The target was a thioredoxin family protein from Ignavibacteriota.

Target sequence: MNDIITKGISNGISYEAYRELIDTLLAEGKATGLDQSEKRVADTRLNVARMRRNDKTIGILDEVQETLSSIDRPQTWLIITEGWCGDSSQVIPVINRMAEVNPAISLKHVMRDENDDLMNLFLTNEAKSIPKIIVIDEESKEVIGTWGPRPAELQAKAIARKNDPNPISSHDFAIQTQQWYNADKGVSIQKEFIEVVKDRVESV

Starting nanobody (numbered sequentially along the chain): QVQLQESGGGLVQAGGSLRLSCAASGSISNIIAMTWYRQAPGKQREWVATMMQAGIKLYASSVEGRFTLSRDNAKNTVYLQMNSLKPEDTAVYYCNLLDEDGSYWGQGTQVTVSS

Modelled complex:
Amino acid sequence: MNDIITKGISNGISYEAYRELIDTLLAEGKATGLDQSEKRVADTRLNVARMRRNDKTIGILDEVQETLSSIDRPQTWLIITEGWCGDSSQVIPVINRMAEVNPAISLKHVMRDENDDLMNLFLTNEAKSIPKIIVIDEESKEVIGTWGPRPAELQAKAIARKNDPNPISSHDFAIQTQQWYNADKGVSIQKEFIEVVKDRVESV
Amino acid sequence: QVQLQESGGGLVQAGGSLRLSCAASGSISNIIAMTWYRQAPGKQREWVATMMQAGIKLYASSVEGRFTLSRDNAKNTVYLQMNSLKPEDTAVYYCNLLDEDGSYWGQGTQVTVSS
């Protein structure tokens, strides 16, 4: 396995430790990462509220729970994230709920700005987009899939906005993105990510 | 269990320098952050500086430019170089370590800056 990925797994922290880190930094007026602007701190504070809500309300689809329970190969789910990332605040609580279904799954988080070498191995369209989830089979030590930064429907909207000669503002797009997640209720995340992590179909 | 030992405090004249050390020992796992706090008599504990796992350094605005974090990973030790000290920097300085299992505190080291 690539040494950078091994280091990333070793540096990875649990969902509880990730949340405690964010709370600790916010108590001192700080965000995760290099950019300590007021905007980043405010975004992080809003994301704590979002994650708290999602922790209480996200349910796992019956078919997804059954598939997760059937996974018998140990896996690590390594997420590249930052506390200020709005997509992370919606994605990660869902992924955590999924990981809790099966003790064979180890969920770990690393900060993008502290793991630039790892982020460079897992770019999205040549950009350092987060969240990015790397799925590692613990027995073979191989990356068996990746997911991120967003569900496919939402990613298509992001690309369409980028290509629009008269795009809505980044602020308005962020609002629409959060409304999309709230309406989707984690369903698209679950349906897409389960296809990455379920037992691999043998190829001939 | 993790144990923290602060050292390097003392009495210094305004404009002077001190270097604090925080050495971590025991069953140390995945260190998330090591943080310096300070508390002057009759005041609330104040955050000073944080060394993140991969080396990102964060400073309170009151000390930025005067205080510098460094570390020795082989010794699990974080240092706080304090330059251009002011009487307002007088406090007990505490080291905190955050890891997977929770947070741990040292006993503190006194820094006194005389005018």

Every structure described here was a computer model, and every binding outcome was predicted from those models rather than measured.

The first variant, N30→Q in the binder's CDR1, was predicted to be advantageous and became the current lead. Asparagine had packed against target N11 and hydrogen-bonded to the backbone of S10, N11 and G12. The longer glutamine kept only the packing in this model, and binder E100 lost touch with target I13, so the contacts did not explain the gain.

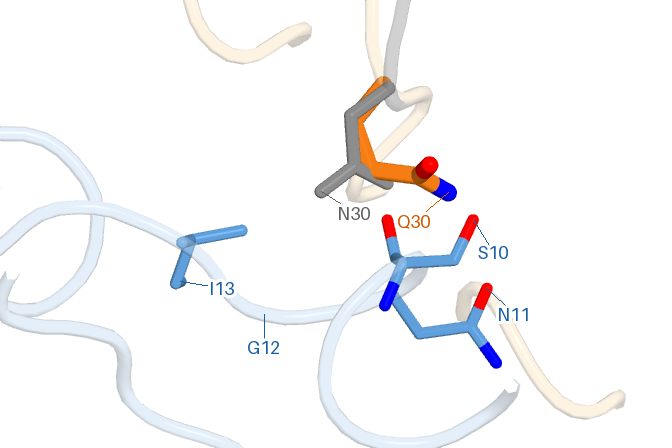
N30→Q near target S10, N11 and G12, with the old side chain in gray, the new one in orange and target residues in blue. In every panel, a dashed line is a polar contact in that particular model; some don't hold up in repeat predictions, and the text doesn't count them.

Also in CDR1, I32→V was predicted to be damaging. Both side chains lay against the hydrophobic target residues I13 and L21, and binder E100 regained its contact with I13. Valine, one carbon smaller, may have filled the space less completely. Isoleucine was retained.

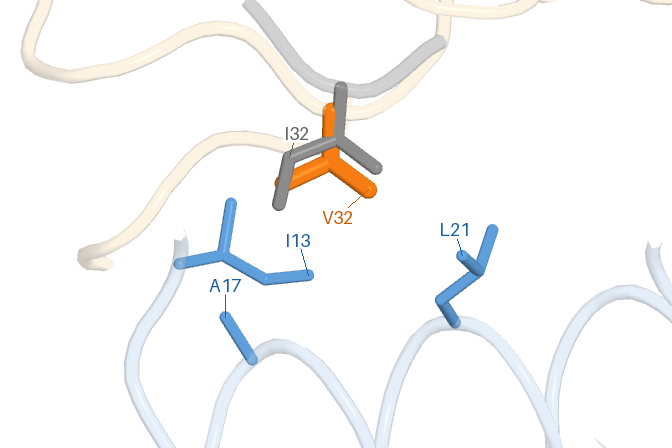
I32→V beside target I13, A17 and L21.

The prediction for A54→L, in CDR2, was that it would be damaging. Leucine preserved alanine's packing and backbone hydrogen bond with target E114 and also reached N11, but the neighboring binder residue Q53 lost its own backbone bond to E114. The extra bulk may have nudged the loop out of position, and alanine stayed.

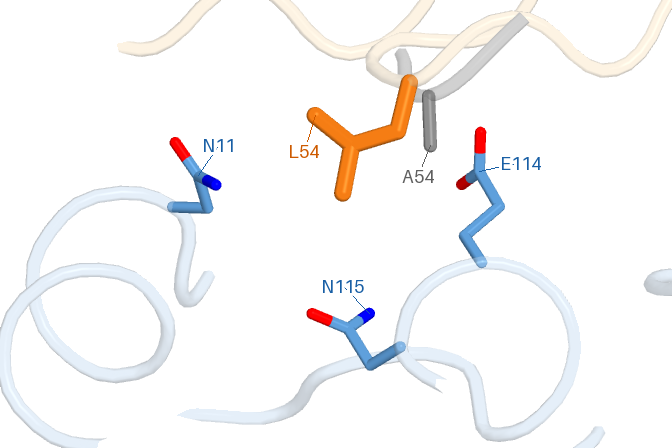
A54→L near target N11, E114 and N115.

G55→R + L58→M, both in CDR2, were together predicted to be advantageous. Glycine had only grazed target E114, whereas arginine bonded to it through its main chain and also hydrogen-bonded to the backbone of D113. At binder position 58, methionine kept the contact with target K30 and exchanged Q36 for the more hydrophobic L25. Binder I56 gained a backbone bond to E114, while M52 lost its packing there and Y59 lost its backbone bond to K30. Either substitution could have supplied the benefit, and both entered the current lead.

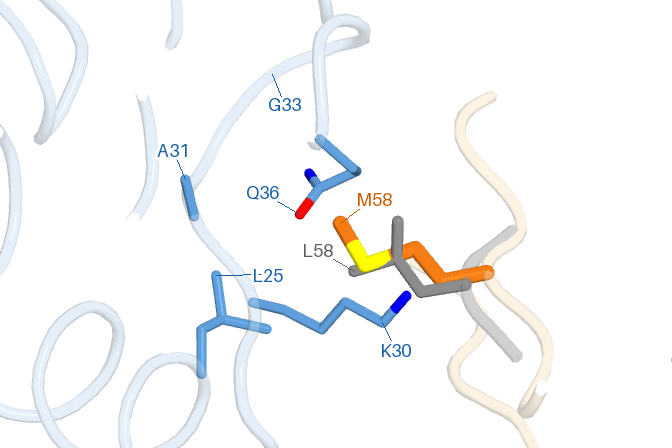
L58→M, one of the paired substitutions, near target L25, K30 and Q36.

In CDR3, S103→K was predicted to be advantageous. Serine had scarcely reached target E20. Lysine formed a salt bridge with it, hydrogen-bonded to T24 and packed against both. These target residues lay about one helical turn apart, an arrangement that probably suited a long side chain with a positive tip. This variant became the current lead.

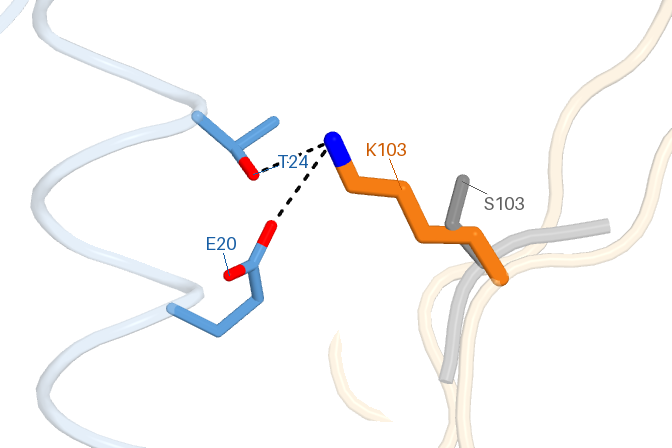
S103→K beside target E20 and T24.

I32→L in CDR1 was predicted to be damaging and was not carried forward. Leucine touched target A17 as well as I13 and L21. Elsewhere, binder L98 gained packing against target T24, and K103 lost its packing against E20. Since both a smaller residue and an isomer had fared worse, the site appeared to favor isoleucine's particular combination of size and branching.

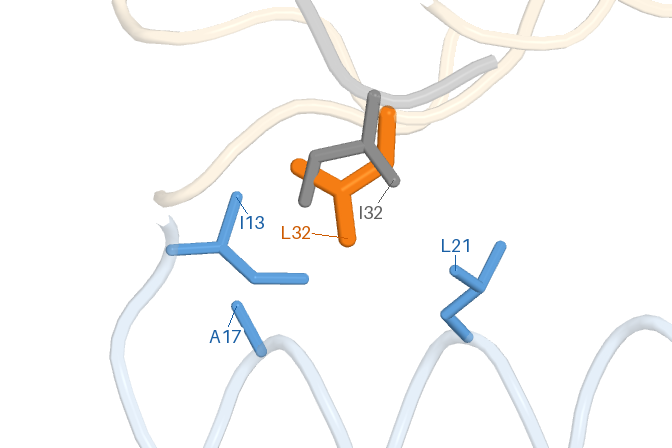
I32→L beside target I13, A17 and L21.

M52→D, in CDR2, was predicted to be severely damaging, and the variant could not be placed reliably on the target. In the current lead, methionine rested on target L21 and L25. Aspartate probably removed that hydrophobic packing while presenting a charge, costly to strip of water, to a nonpolar patch. Methionine remained.

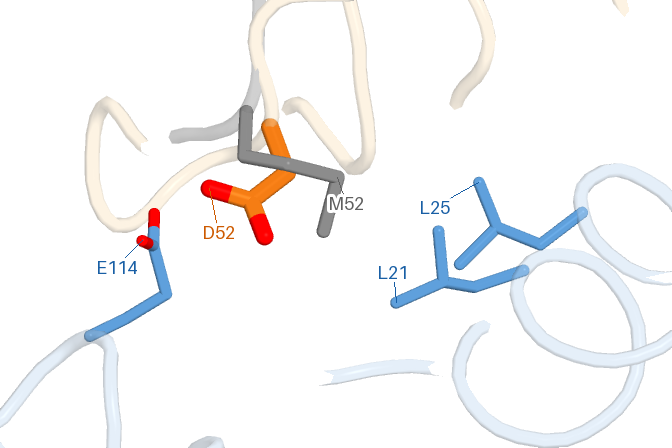
M52→D laid onto the earlier design's pose, near target L21, L25 and E114.

The CDR3 substitution E100→Y was predicted to be highly damaging. Glutamate had hydrogen-bonded to both the side chain and the backbone of S14, in a target loop, whereas tyrosine merely packed against it. Binder Q53 also lost its backbone bond to target E114, and K103 its packing against T24. A bulky ring apparently could not stand in for a carboxylate that accepted hydrogen bonds, so glutamate was kept.

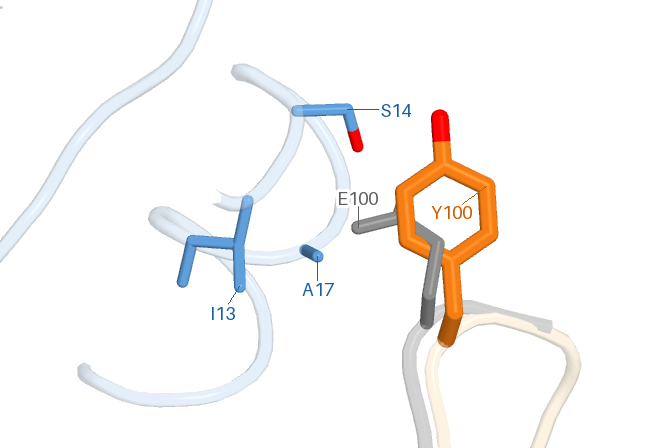
E100→Y near target I13, S14 and A17.

Combining R55→G in CDR2 with E100→D in CDR3 was predicted to be damaging. Aspartate maintained the hydrogen bonds to target S14 and packed against I13. With glycine restored, however, binder positions 55 and 56 lost their backbone bonds to E114, and M52 lost contact with L25. New contacts, from binder I32 to target A17 and from W47 and T50 to target E28, evidently did not compensate. The loosening of CDR2 was a plausible cause, but the shorter acid could also have contributed. Neither substitution was adopted.

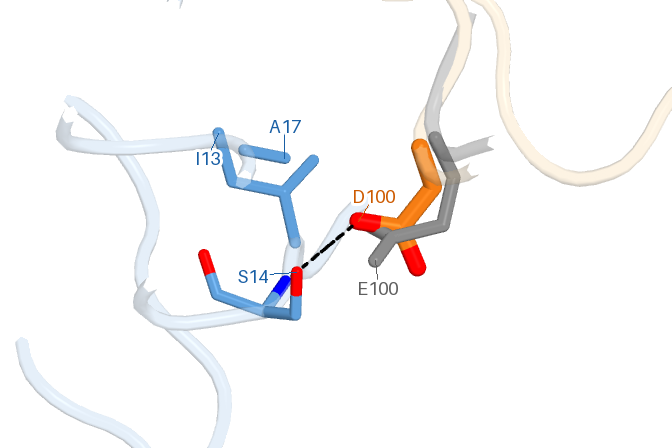
E100→D, one of the paired substitutions, near target I13, S14 and A17.

Y59→I, in CDR2, was predicted to be tolerated, with essentially no change from the current lead. Tyrosine and isoleucine each made only glancing contact with target K30, suggesting that this side chain contributed little to the interface. The current lead kept its tyrosine.

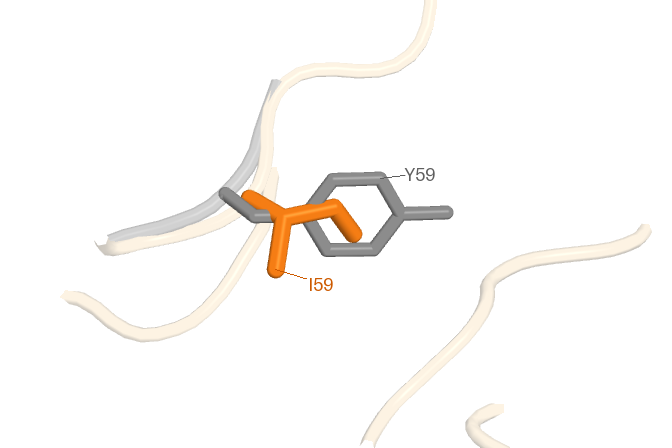
Y59→I, with no target residue close enough to be drawn.

At the neighboring binder position, M58→W was predicted to be damaging. Tryptophan kept the contacts with target L25 and K30 and added Q36, and binder R55 gained packing against E114. Binder M52, however, no longer packed against L25. The rigid ring may have disturbed a patch that flexible methionine could share with M52, and it was not retained.

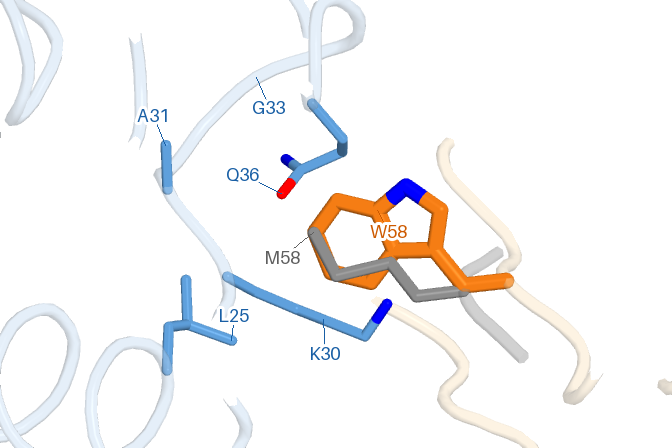
M58→W near target L25, K30 and Q36.

For L98→V, in CDR3, the predicted effect was severely damaging, with no dependable model of the bound arrangement. Leucine had packed against E20 and L21 on the target helix. Valine, shorter and branched nearer the backbone, may have been unable to reach that surface, so hydrophobic character alone seemed insufficient. Leucine stayed.

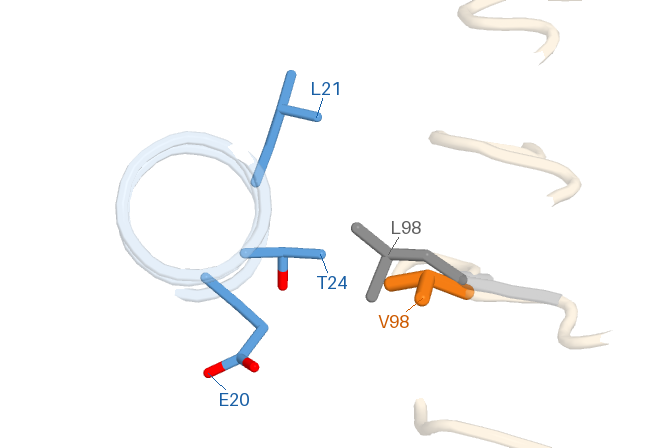
L98→V laid onto the earlier design's pose, near target E20, L21 and T24.

K103→R in CDR3 was predicted to be tolerated, performing about as well as the current lead. Arginine reproduced the salt bridge to target E20 and the hydrogen bond to T24, though not lysine's packing, and binder W47 and T50 gained hydrogen bonds to target E28. The shared polar contacts suggested that reach and positive charge mattered most here. Lysine was left in place.

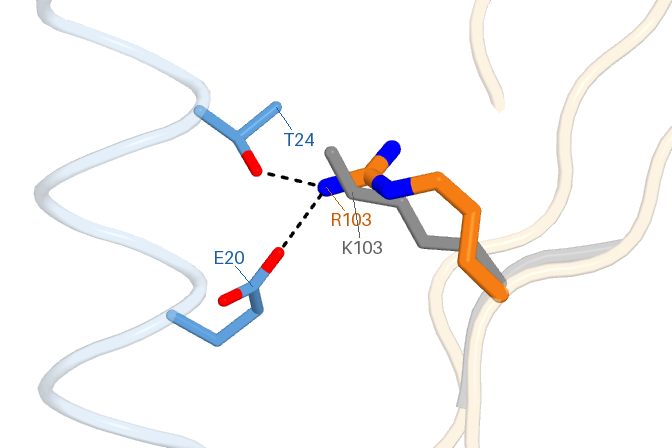
K103→R beside target E20 and T24.

Placing an aromatic ring in CDR2 through Q53→F was predicted to be damaging. Glutamine had hydrogen-bonded to the backbone of target N11 and used its own backbone to bond to E114. Phenylalanine only packed against N11. Binder Q30 also lost a backbone-directed bond to target S10, seen in the current lead, and M52 lost contact with L25. The amide probably helped hold this region in register, and it was preserved.

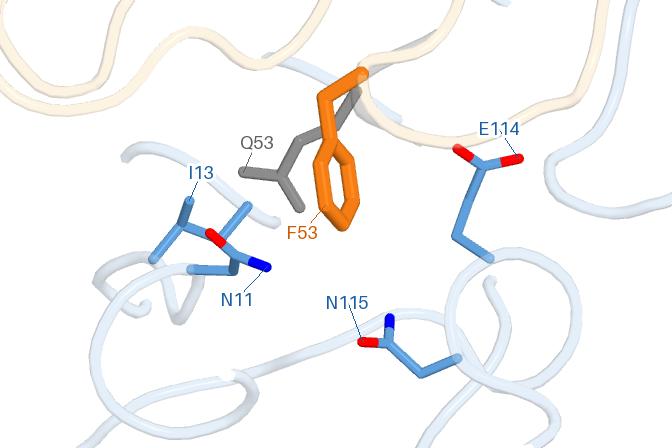
Q53→F near target N11, I13 and E114.

Q53→H + M58→S, both in CDR2, gave a variant whose substitutions were predicted to be severely damaging, and its position on the target was uncertain. Histidine may not have matched glutamine's hydrogen-bonding geometry at target N11, and small, polar serine probably could not replace methionine against L25 and K30. Their separate effects could not be resolved, and both were discarded.

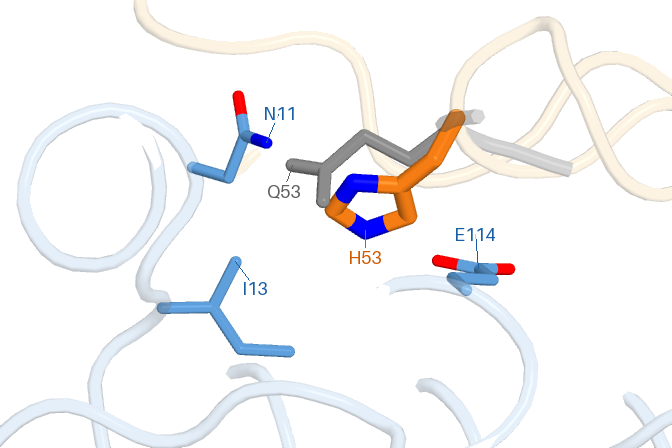
Q53→H, one of the paired substitutions, near target N11, I13 and E114.

I56→M in CDR2 + E100→G in CDR3 was predicted to be a highly damaging combination. Methionine kept isoleucine's packing against target G33, L34 and E114 and its backbone bond to E114, but lost D113. Glycine made no lasting contact, giving up the bonds to S14. Binder Q53 lost its bond to E114, and Q30 traded packing against N11 for a bond to the G12 backbone. Loss of the S14 bonds fitted the tyrosine result, although methionine's share remained unknown. The current lead was unchanged.

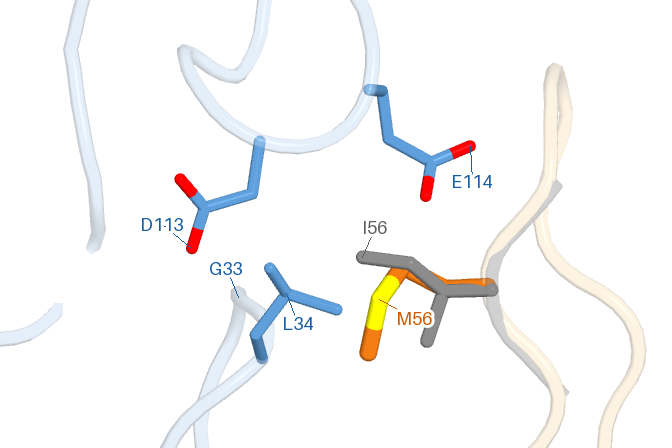
I56→M, one of the paired substitutions, near target G33, L34, D113 and E114.

The best design overall carried N30→Q + G55→R + L58→M + S103→K. It was predicted to bind far better than the starting nanobody, and its interface was modeled with confidence.

Final sequence: QVQLQESGGGLVQAGGSLRLSCAASGSISQIIAMTWYRQAPGKQREWVATMMQARIKMYASSVEGRFTLSRDNAKNTVYLQMNSLKPEDTAVYYCNLLDEDGKYWGQGTQVTVSS

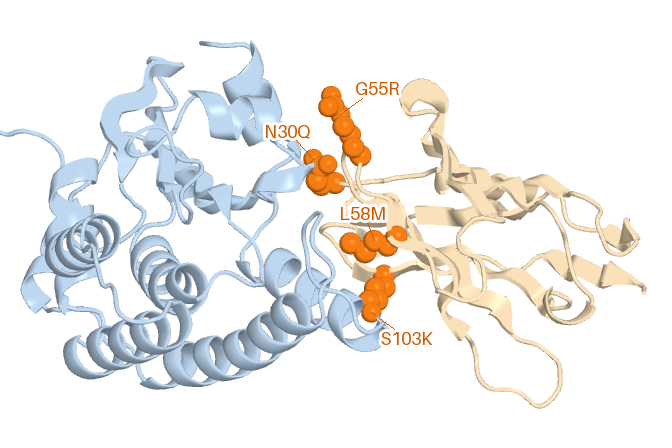
The final complex, with the target in pale blue, the binder in pale orange and side chains that differ from the start as orange spheres.

For this target, the predictions favored closely fitted hydrophobic side chains flanked by polar anchors. Binder I32, M52, L98 and M58 covered the surface around target I13, L21 and L25, with framework W47 resting against E28 and K30. The preferred polar partners were glutamines at binder positions 30 and 53 near target N11, glutamate at 100 for S14, and lysine or arginine at 103 for E20 and T24. In CDR2, a small A54 followed by R55 and I56 accompanied a run of backbone bonds to target E114, whereas position 59 appeared permissive.

The predictions disfavored a negative charge at binder position 52, shortening at 32 or 98, leucine at 32 or 54, tryptophan at 58, and aromatic replacements at 53 or 100. Touching more of the target was not enough: the favored side chains had the reach, shape and chemistry to meet their own partners without displacing their neighbors.